The target is an L-proline carrier protein from Streptomycetaceae: MTESTRTEGYEEIIAELTGFLEQRYLPEGESGLQPSSPLLEWGILTSLSTTELISFILERYRVSIPPEKIVGANFKNLDGITRLVVSLRDESADGM

The starting binder is a 120-residue nanobody: DVQLVESGGGLVQAGGSLRLSCAASGFTFSGLFDYWGRQAPGKGREWVSDIWYASGDTYYASSVKGRFTISRDNAKNTLYLQMNNLKPEDTALYYCVKVVRTRSGVTSVWGQGTQVTVSS

Predicted structure:
């Protein structure tokens, strides 16, 4: 009966991050952000909105993104952000 | 702790220029972003420009691209906004924000703001 995932995967995380951005930063009723949508070029992510996103990621996933990873190359689209979150969770959980 | 003090605002005619400064005092946390925002009379806050610390990348609101330039002097711990070709629509209280990592998460330190008034 009870289901719980021990670790959220890429698909779960990207869906949630997509919803977060669409709800907060797209015009009312708009959707359709793709993993490759250029968030920085479109102005969806700025330092202000990225700050809110980083805080959400910390609170929701307990992932603290290191300052050296907070660069445009990692935050250019949802695919990049999601891969960063997955990678940081795997390092924290696996220790390989 | 960290305090931010803006300066350089004032009254200027349309087409003119101003250079805003934001001096940080106190000890430095691990920085993530510095940015300028503004608030026009009776309106909400608007993000204007930022610098991302790790890469030094800069970004601008579409309304100011080509006219405003953000820069940072690390030795003086001071953020600048060079504003050229000012328009009446740029009239606002301009404030700087430093976003930093602390042990408890990400937090923002805000300046009090400096007024820019552009007359036609």
């Amino acid at each position: 009966m009870t289901e719980s995932t021990r670790t959220e995967g890429y698909e779960e995380i990207i869906a949630e991050l997509t919803g977060f951005l669409e709800q907060r930063y797209l015009p009312e009723g708009e959707s359709g952000l793709q993993p490759s949508s250029p968030l920085l070029e479109w102005g969806i992510l700025t330092s202000l909105s990225t700050t809110e996103l980083i805080s959400f990621i910390l609170e929701r996933y307990r992932v603290s993104i290191p300052p050296e990873k907070i660069v445009g190359a990692n935050f250019k689209n949802l695919d990049g952000i999601t891969r960063l979150v997955v990678s940081l969770r795997d390092e924290s959980a696996d220790g390989m | 702790d960290v305090q931010l003090v803006e300066s350089g605002g004032g009254l200027v005619q349309a087409g003119g220029s101003l250079r805003l400064s934001c001096a940080a005092s106190g000890f430095t946390f691990s920085g993530l972003f510095d940015y300028w925002g503004r608030q026009a009379p009776g309106k909400g806050r608007e993000w204007v420009s930022d610098i991302w610390y790790a890469s030094g990348d800069t970004y601008y609101a579409s309304s100011v691209k080509g006219r405003f330039t953000i820069s940072r002097d690390n030795a003086k711990n001071t953020l600048y906004l060079q504003m050229n070709n000012l328009k009446p629509e740029d009239t606002a209280l301009y404030y700087c924000v430093k976003v930093v990592r602390t042990r408890s998460g990400v937090t923002s330190v805000w300046g009090q703001g400096t007024q820019v008034t552009v007359s036609s």

The site combines helices and loops. Binder W52 rests among target L40, T50, I70, V71 and F75, binder L32 and F33 extend this largely nonpolar contact, and binder D50 hydrogen-bonds to target S47. Numbering is sequential along each chain and follows no antibody scheme; residues belong to the binder unless marked as the target's. All structures and binding outcomes are computed, and none is measured. Each design is built from and compared with the current lead, initially the starting nanobody.

The design with Y35->H and V106->I is set against the current lead, and its predicted binding is far inferior. Y35 only grazes target S47 and L48, as V106 does target T51, I54 and S55, yet the variant cannot be placed reliably. Such faint contacts do not explain the loss.

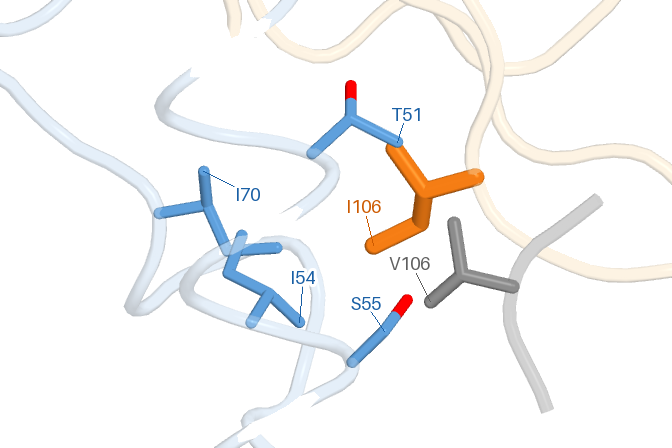
V106->I near target T51, I54 and S55, with the old side chain gray, the new one orange and target residues blue. Each close-up shows one of several predicted models, with close polar atoms joined by dashes; the text counts only contacts that most of the models share.

The pairing of D50->T and A54->V reads as a large loss for predicted binding. In CDR2, D50 hydrogen-bonds to both the backbone and side chain of target S47, while A54 lies against target E68. No dependable complex emerges. Threonine may be unable to replace the carboxylate's bonds, although valine's added bulk could also contribute.

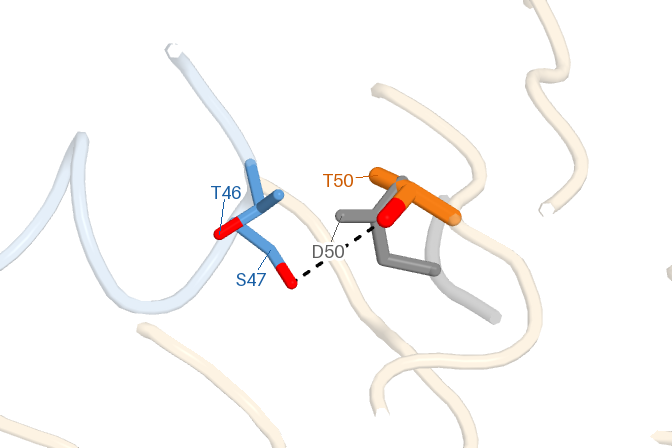
D50->T beside target T46 and S47.

The net result of S30->V, W52->F and D57->S is much poorer predicted binding, with no settled pose. S30 and D57 merely brush target P67 and G72, respectively, whereas W52 covers the nonpolar patch. Shrinking its indole to a phenyl ring is the likeliest cause, though the swaps are not separated.

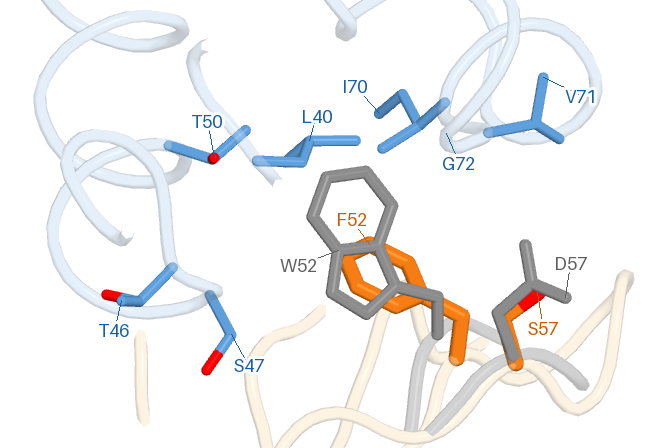
W52->F and D57->S, overlaid on the earlier pose, near target L40, I70, V71 and G72.

The modelled consequence of W52->S and S55->T is greatly weakened binding. Both original CDR2 residues touch target V71, and the variant's placement is uncertain. Threonine adds only a methyl group, while serine removes the whole indole, which suggests that lost hydrophobic coverage is the main cost.

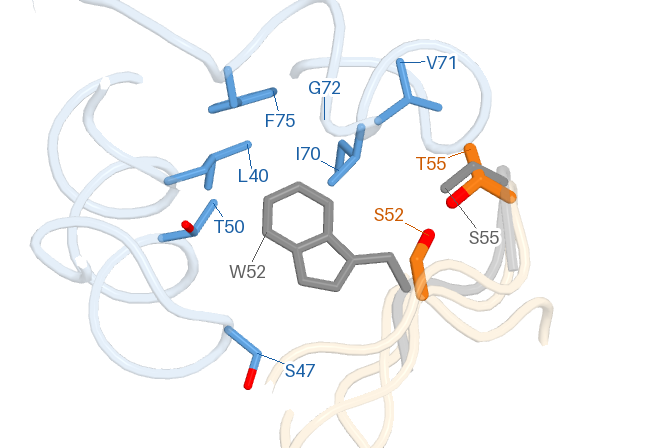
W52->S and S55->T, overlaid on the earlier pose, near target I70, V71 and F75.

For D50->Q and V99->L, the model returns severely impaired binding and no trustworthy arrangement. Glutamine can form hydrogen bonds, but it is neutral and longer than aspartate, so it may fit target S47 poorly. In CDR3, leucine could also crowd target T51, where V99 rests.

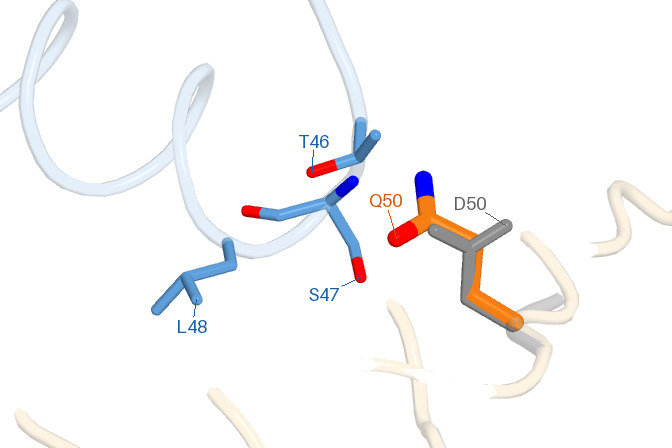
D50->Q, overlaid on the earlier pose, beside target T46, S47 and L48.

When Y35->H with S108->Q is compared with the current lead, its predicted binding is superior. H35 in CDR1 hydrogen-bonds to target S47 and lies against target L48, both of which tyrosine only skimmed. Q108 in CDR3 reaches the same leucine, whereas serine had no lasting contact. In the framework, W110 also meets target L48, while W47 loses its bond to target S47. Better coverage of the leucine plausibly explains the gain. Both swaps are carried forward, so H35 is tolerated here despite its earlier showing with I106.

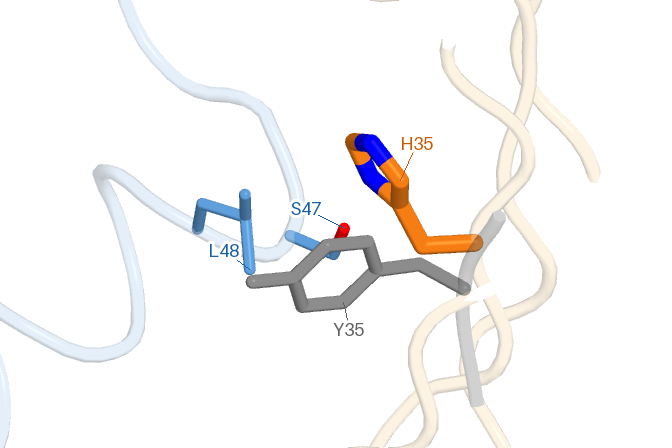
Y35->H beside target S47 and L48.

Together, L32->F and Y59->T amount to a large loss for computed binding. L32 in CDR1 fits against target P67 and I70, and Y59 in CDR2 against target L40. With no reliable structure for the variant, crowding by phenylalanine and lost packing at position 59 both remain possible.

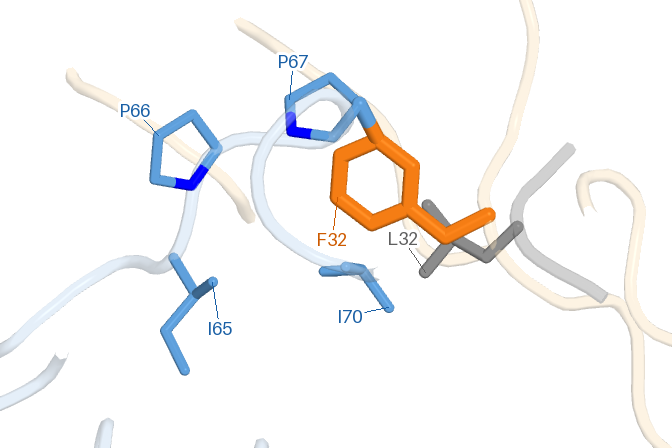
L32->F near target I65, P67 and I70.

The verdict on A54->P and V106->I is much poorer predicted binding. In the current lead, A54 touches target E68 and V106 touches target T51; the new contacts cannot be established. Proline restricts the backbone and removes its amide hydrogen, so it may distort CDR2 close to W52.

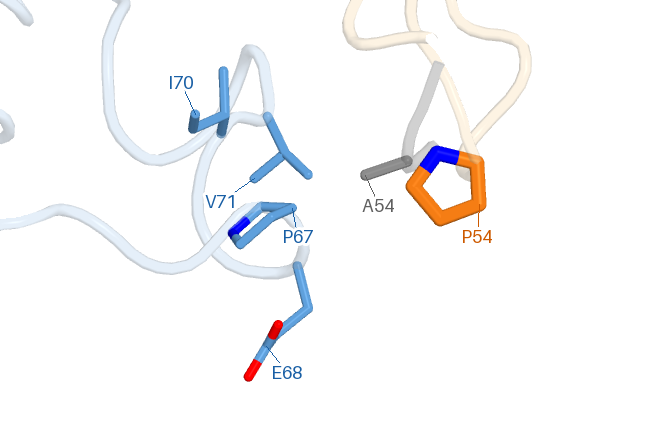
A54->P, overlaid on the earlier pose, near target P67, E68 and V71.

The expected consequence of S55->M, D57->E and R101->Q is strengthened binding. M55 keeps serine's contact with target V71 but offers more nonpolar surface. E57, a methylene longer than aspartate, also reaches that valine and turns a marginal contact with target G72 into a backbone hydrogen bond. In CDR3, Q101 retains the bond to the backbone of target I65, gives up the one to target S64 and settles against target P67. Extra reach in CDR2 may help, but the credit belongs to the set, and all three swaps enter the current lead.

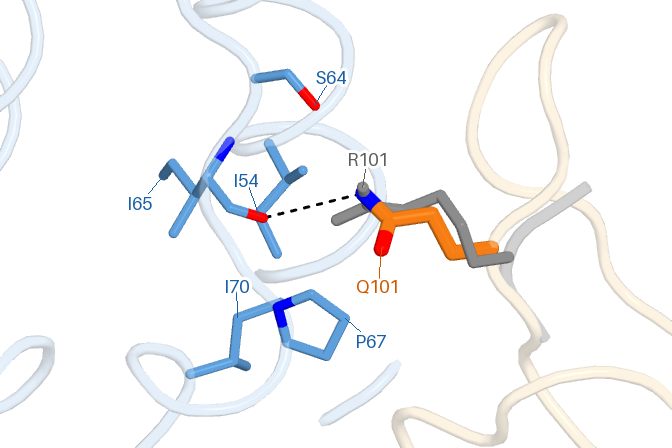
R101->Q near target S64, I65 and P67.

Given Y59->R and V106->I, the model predicts improved binding. R59 only skims target L40 and G72, giving up tyrosine's firmer contact with the leucine. Position 106 moves from target T51 to target I54, a more hydrophobic partner that may suit isoleucine. V97 gains contact with target L48, while F33 leaves target I54 and E57 leaves target V71. Both swaps are kept. Since I106 also appears in two much poorer designs, its value seems to depend on the accompanying residues.

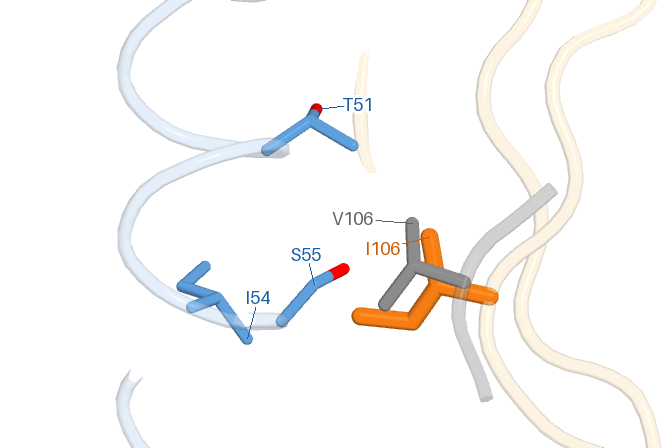
V106->I beside target T51, I54 and S55.

Set against the current lead, the design with V97->Y and V99->L has far inferior predicted binding. These CDR3 valines lie against target L48 and T51, respectively. The variant finds no convincing pose, perhaps because larger side chains cannot fit so close to the helix.

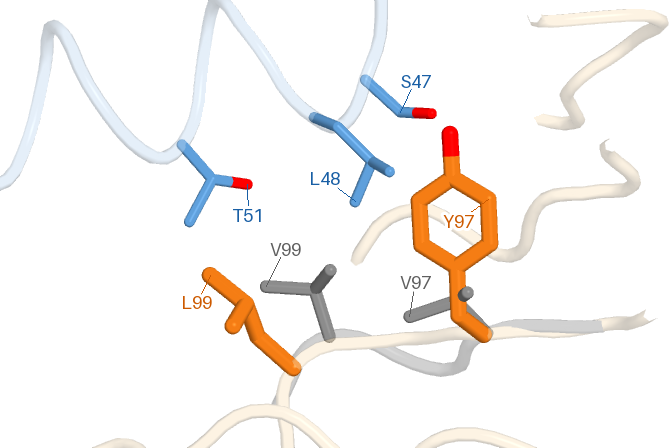
V97->Y and V99->L, overlaid on the earlier pose, near target S47, L48 and T51.

The combination of R59->Y and V97->W registers as a large loss for modelled binding. Position 59 stays at the fringe of target L40 and G72. W97 abandons valine's contact with target L48 and only grazes target S47, and H35 and W110 lose that leucine too. New packing of H35 against target S47 and a bond from Q101 to target S64 do not compensate. The bulky indole probably disrupts the group around target L48.

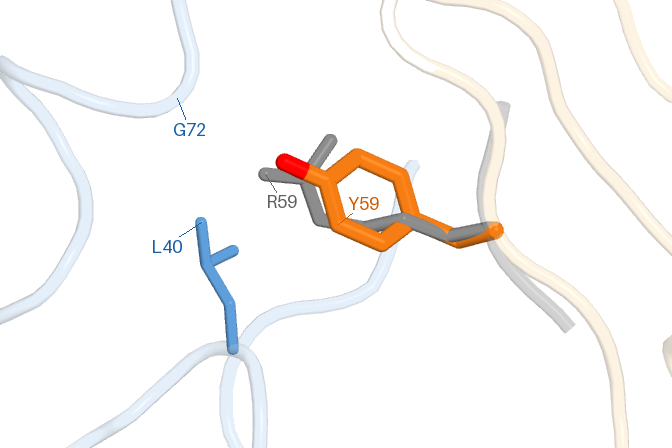
R59->Y near target L40 and G72.

The upshot of F33->T and A54->H is much poorer predicted binding, and the complex is left unresolved. F33 in CDR1 spans target S47, T50 and I70, a surface threonine is probably too small to cover. Histidine may also need more room than alanine has beside target E68.

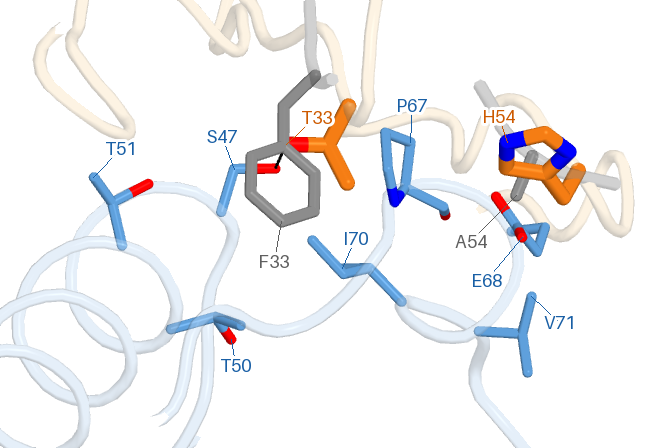
F33->T and A54->H near target S47, T50, E68 and I70.

The computed consequence of W52->M and E57->Q is greatly weakened binding. The pose shifts: M52 leaves the nonpolar patch for target T46 and S47, and Q57 trades the backbone bond at target G72 for contact with target L40. F33 and M55 gain contacts, but L32, H35 and W47 lose target I70, L48 and T46, respectively. A broad, rigid indole may hold the interface in register in a way that flexible methionine cannot.

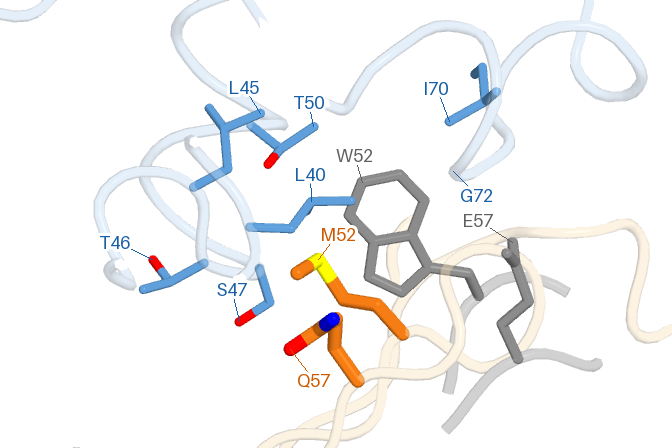
W52->M and E57->Q near target L40, T46, S47 and G72.

For M55->P and R59->Y, the model reports severely impaired binding. P55 loses target V71 and finds no stable partner, while W52 loses target T50 and A54 loses target E68. Contacts of Y59 with target L40 and Q108 with target L48 do not offset this. The losses along CDR2 suggest that proline disturbs the loop.

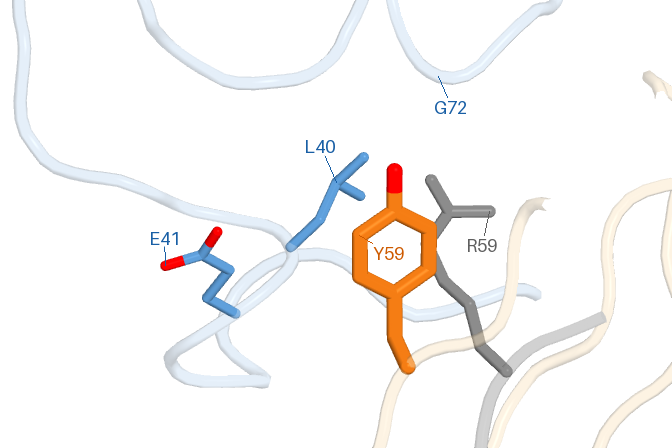
R59->Y near target L40, E41 and G72.

The design with L32->W, M55->L and R59->V is weighed against the current lead, and its predicted binding is far inferior, with no credible placement. Tryptophan may overfill the space L32 occupies at target P67 and I70, as phenylalanine may. Branching beside target V71 at position 55, or the change at peripheral position 59, could also matter.

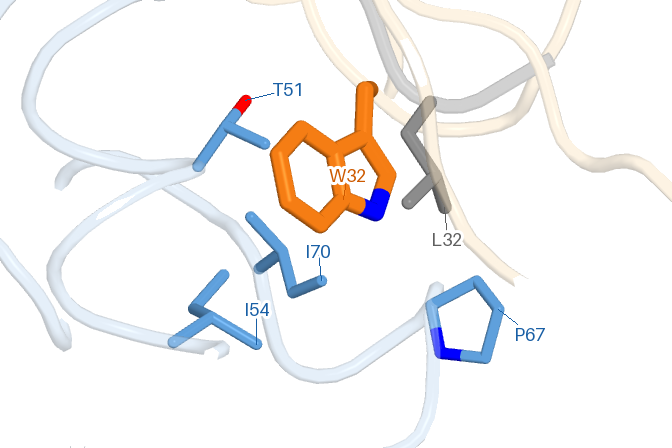
L32->W near target I54, P67 and I70.

The best design overall carries Y35->H, S55->M, D57->E, Y59->R, R101->Q, V106->I and S108->Q, and is predicted to bind far better than the start: DVQLVESGGGLVQAGGSLRLSCAASGFTFSGLFDHWGRQAPGKGREWVSDIWYAMGETRYASSVKGRFTISRDNAKNTLYLQMNNLKPEDTALYYCVKVVQTRSGITQVWGQGTQVTVSS

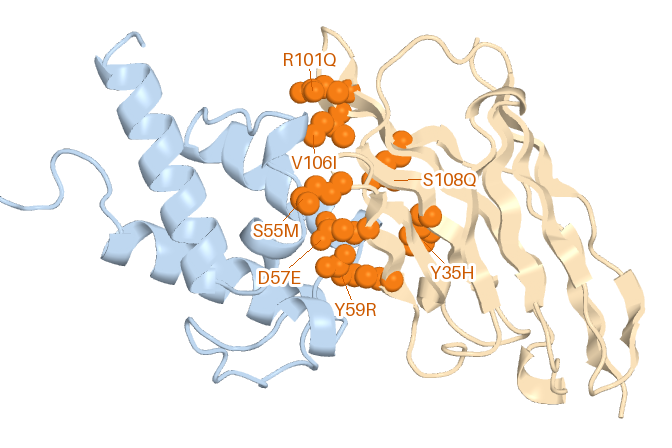
The whole final complex, with the target pale blue, the binder pale orange and side chains that differ from the start as orange spheres.

The predictions favor a binder that covers this target's nonpolar surface and places hydrogen bonds precisely beside it. The core is tryptophan at 52 over target L40, I70, V71 and F75, supported by phenylalanine at 33 and leucine at 32. Aspartate at 50 and histidine at 35 supply polar partners for target S47, while H35, a compact V97 and W110 surround target L48. At the edges, the favored set puts methionine at 55 on target V71, glutamate at 57 within reach of the target G72 backbone, glutamine at 101 on target P67 and isoleucine at 106 on target I54. R59 and Q108 are retained but make no firm contact in the final complex.

Because every swap comes with others, these preferences for individual positions remain inferences. With that limit, the predictions argue against shrinking the aromatics at 33 and 52, replacing D50, enlarging the side chains at 32, 54, 97 and 99, and putting proline at 54 or 55.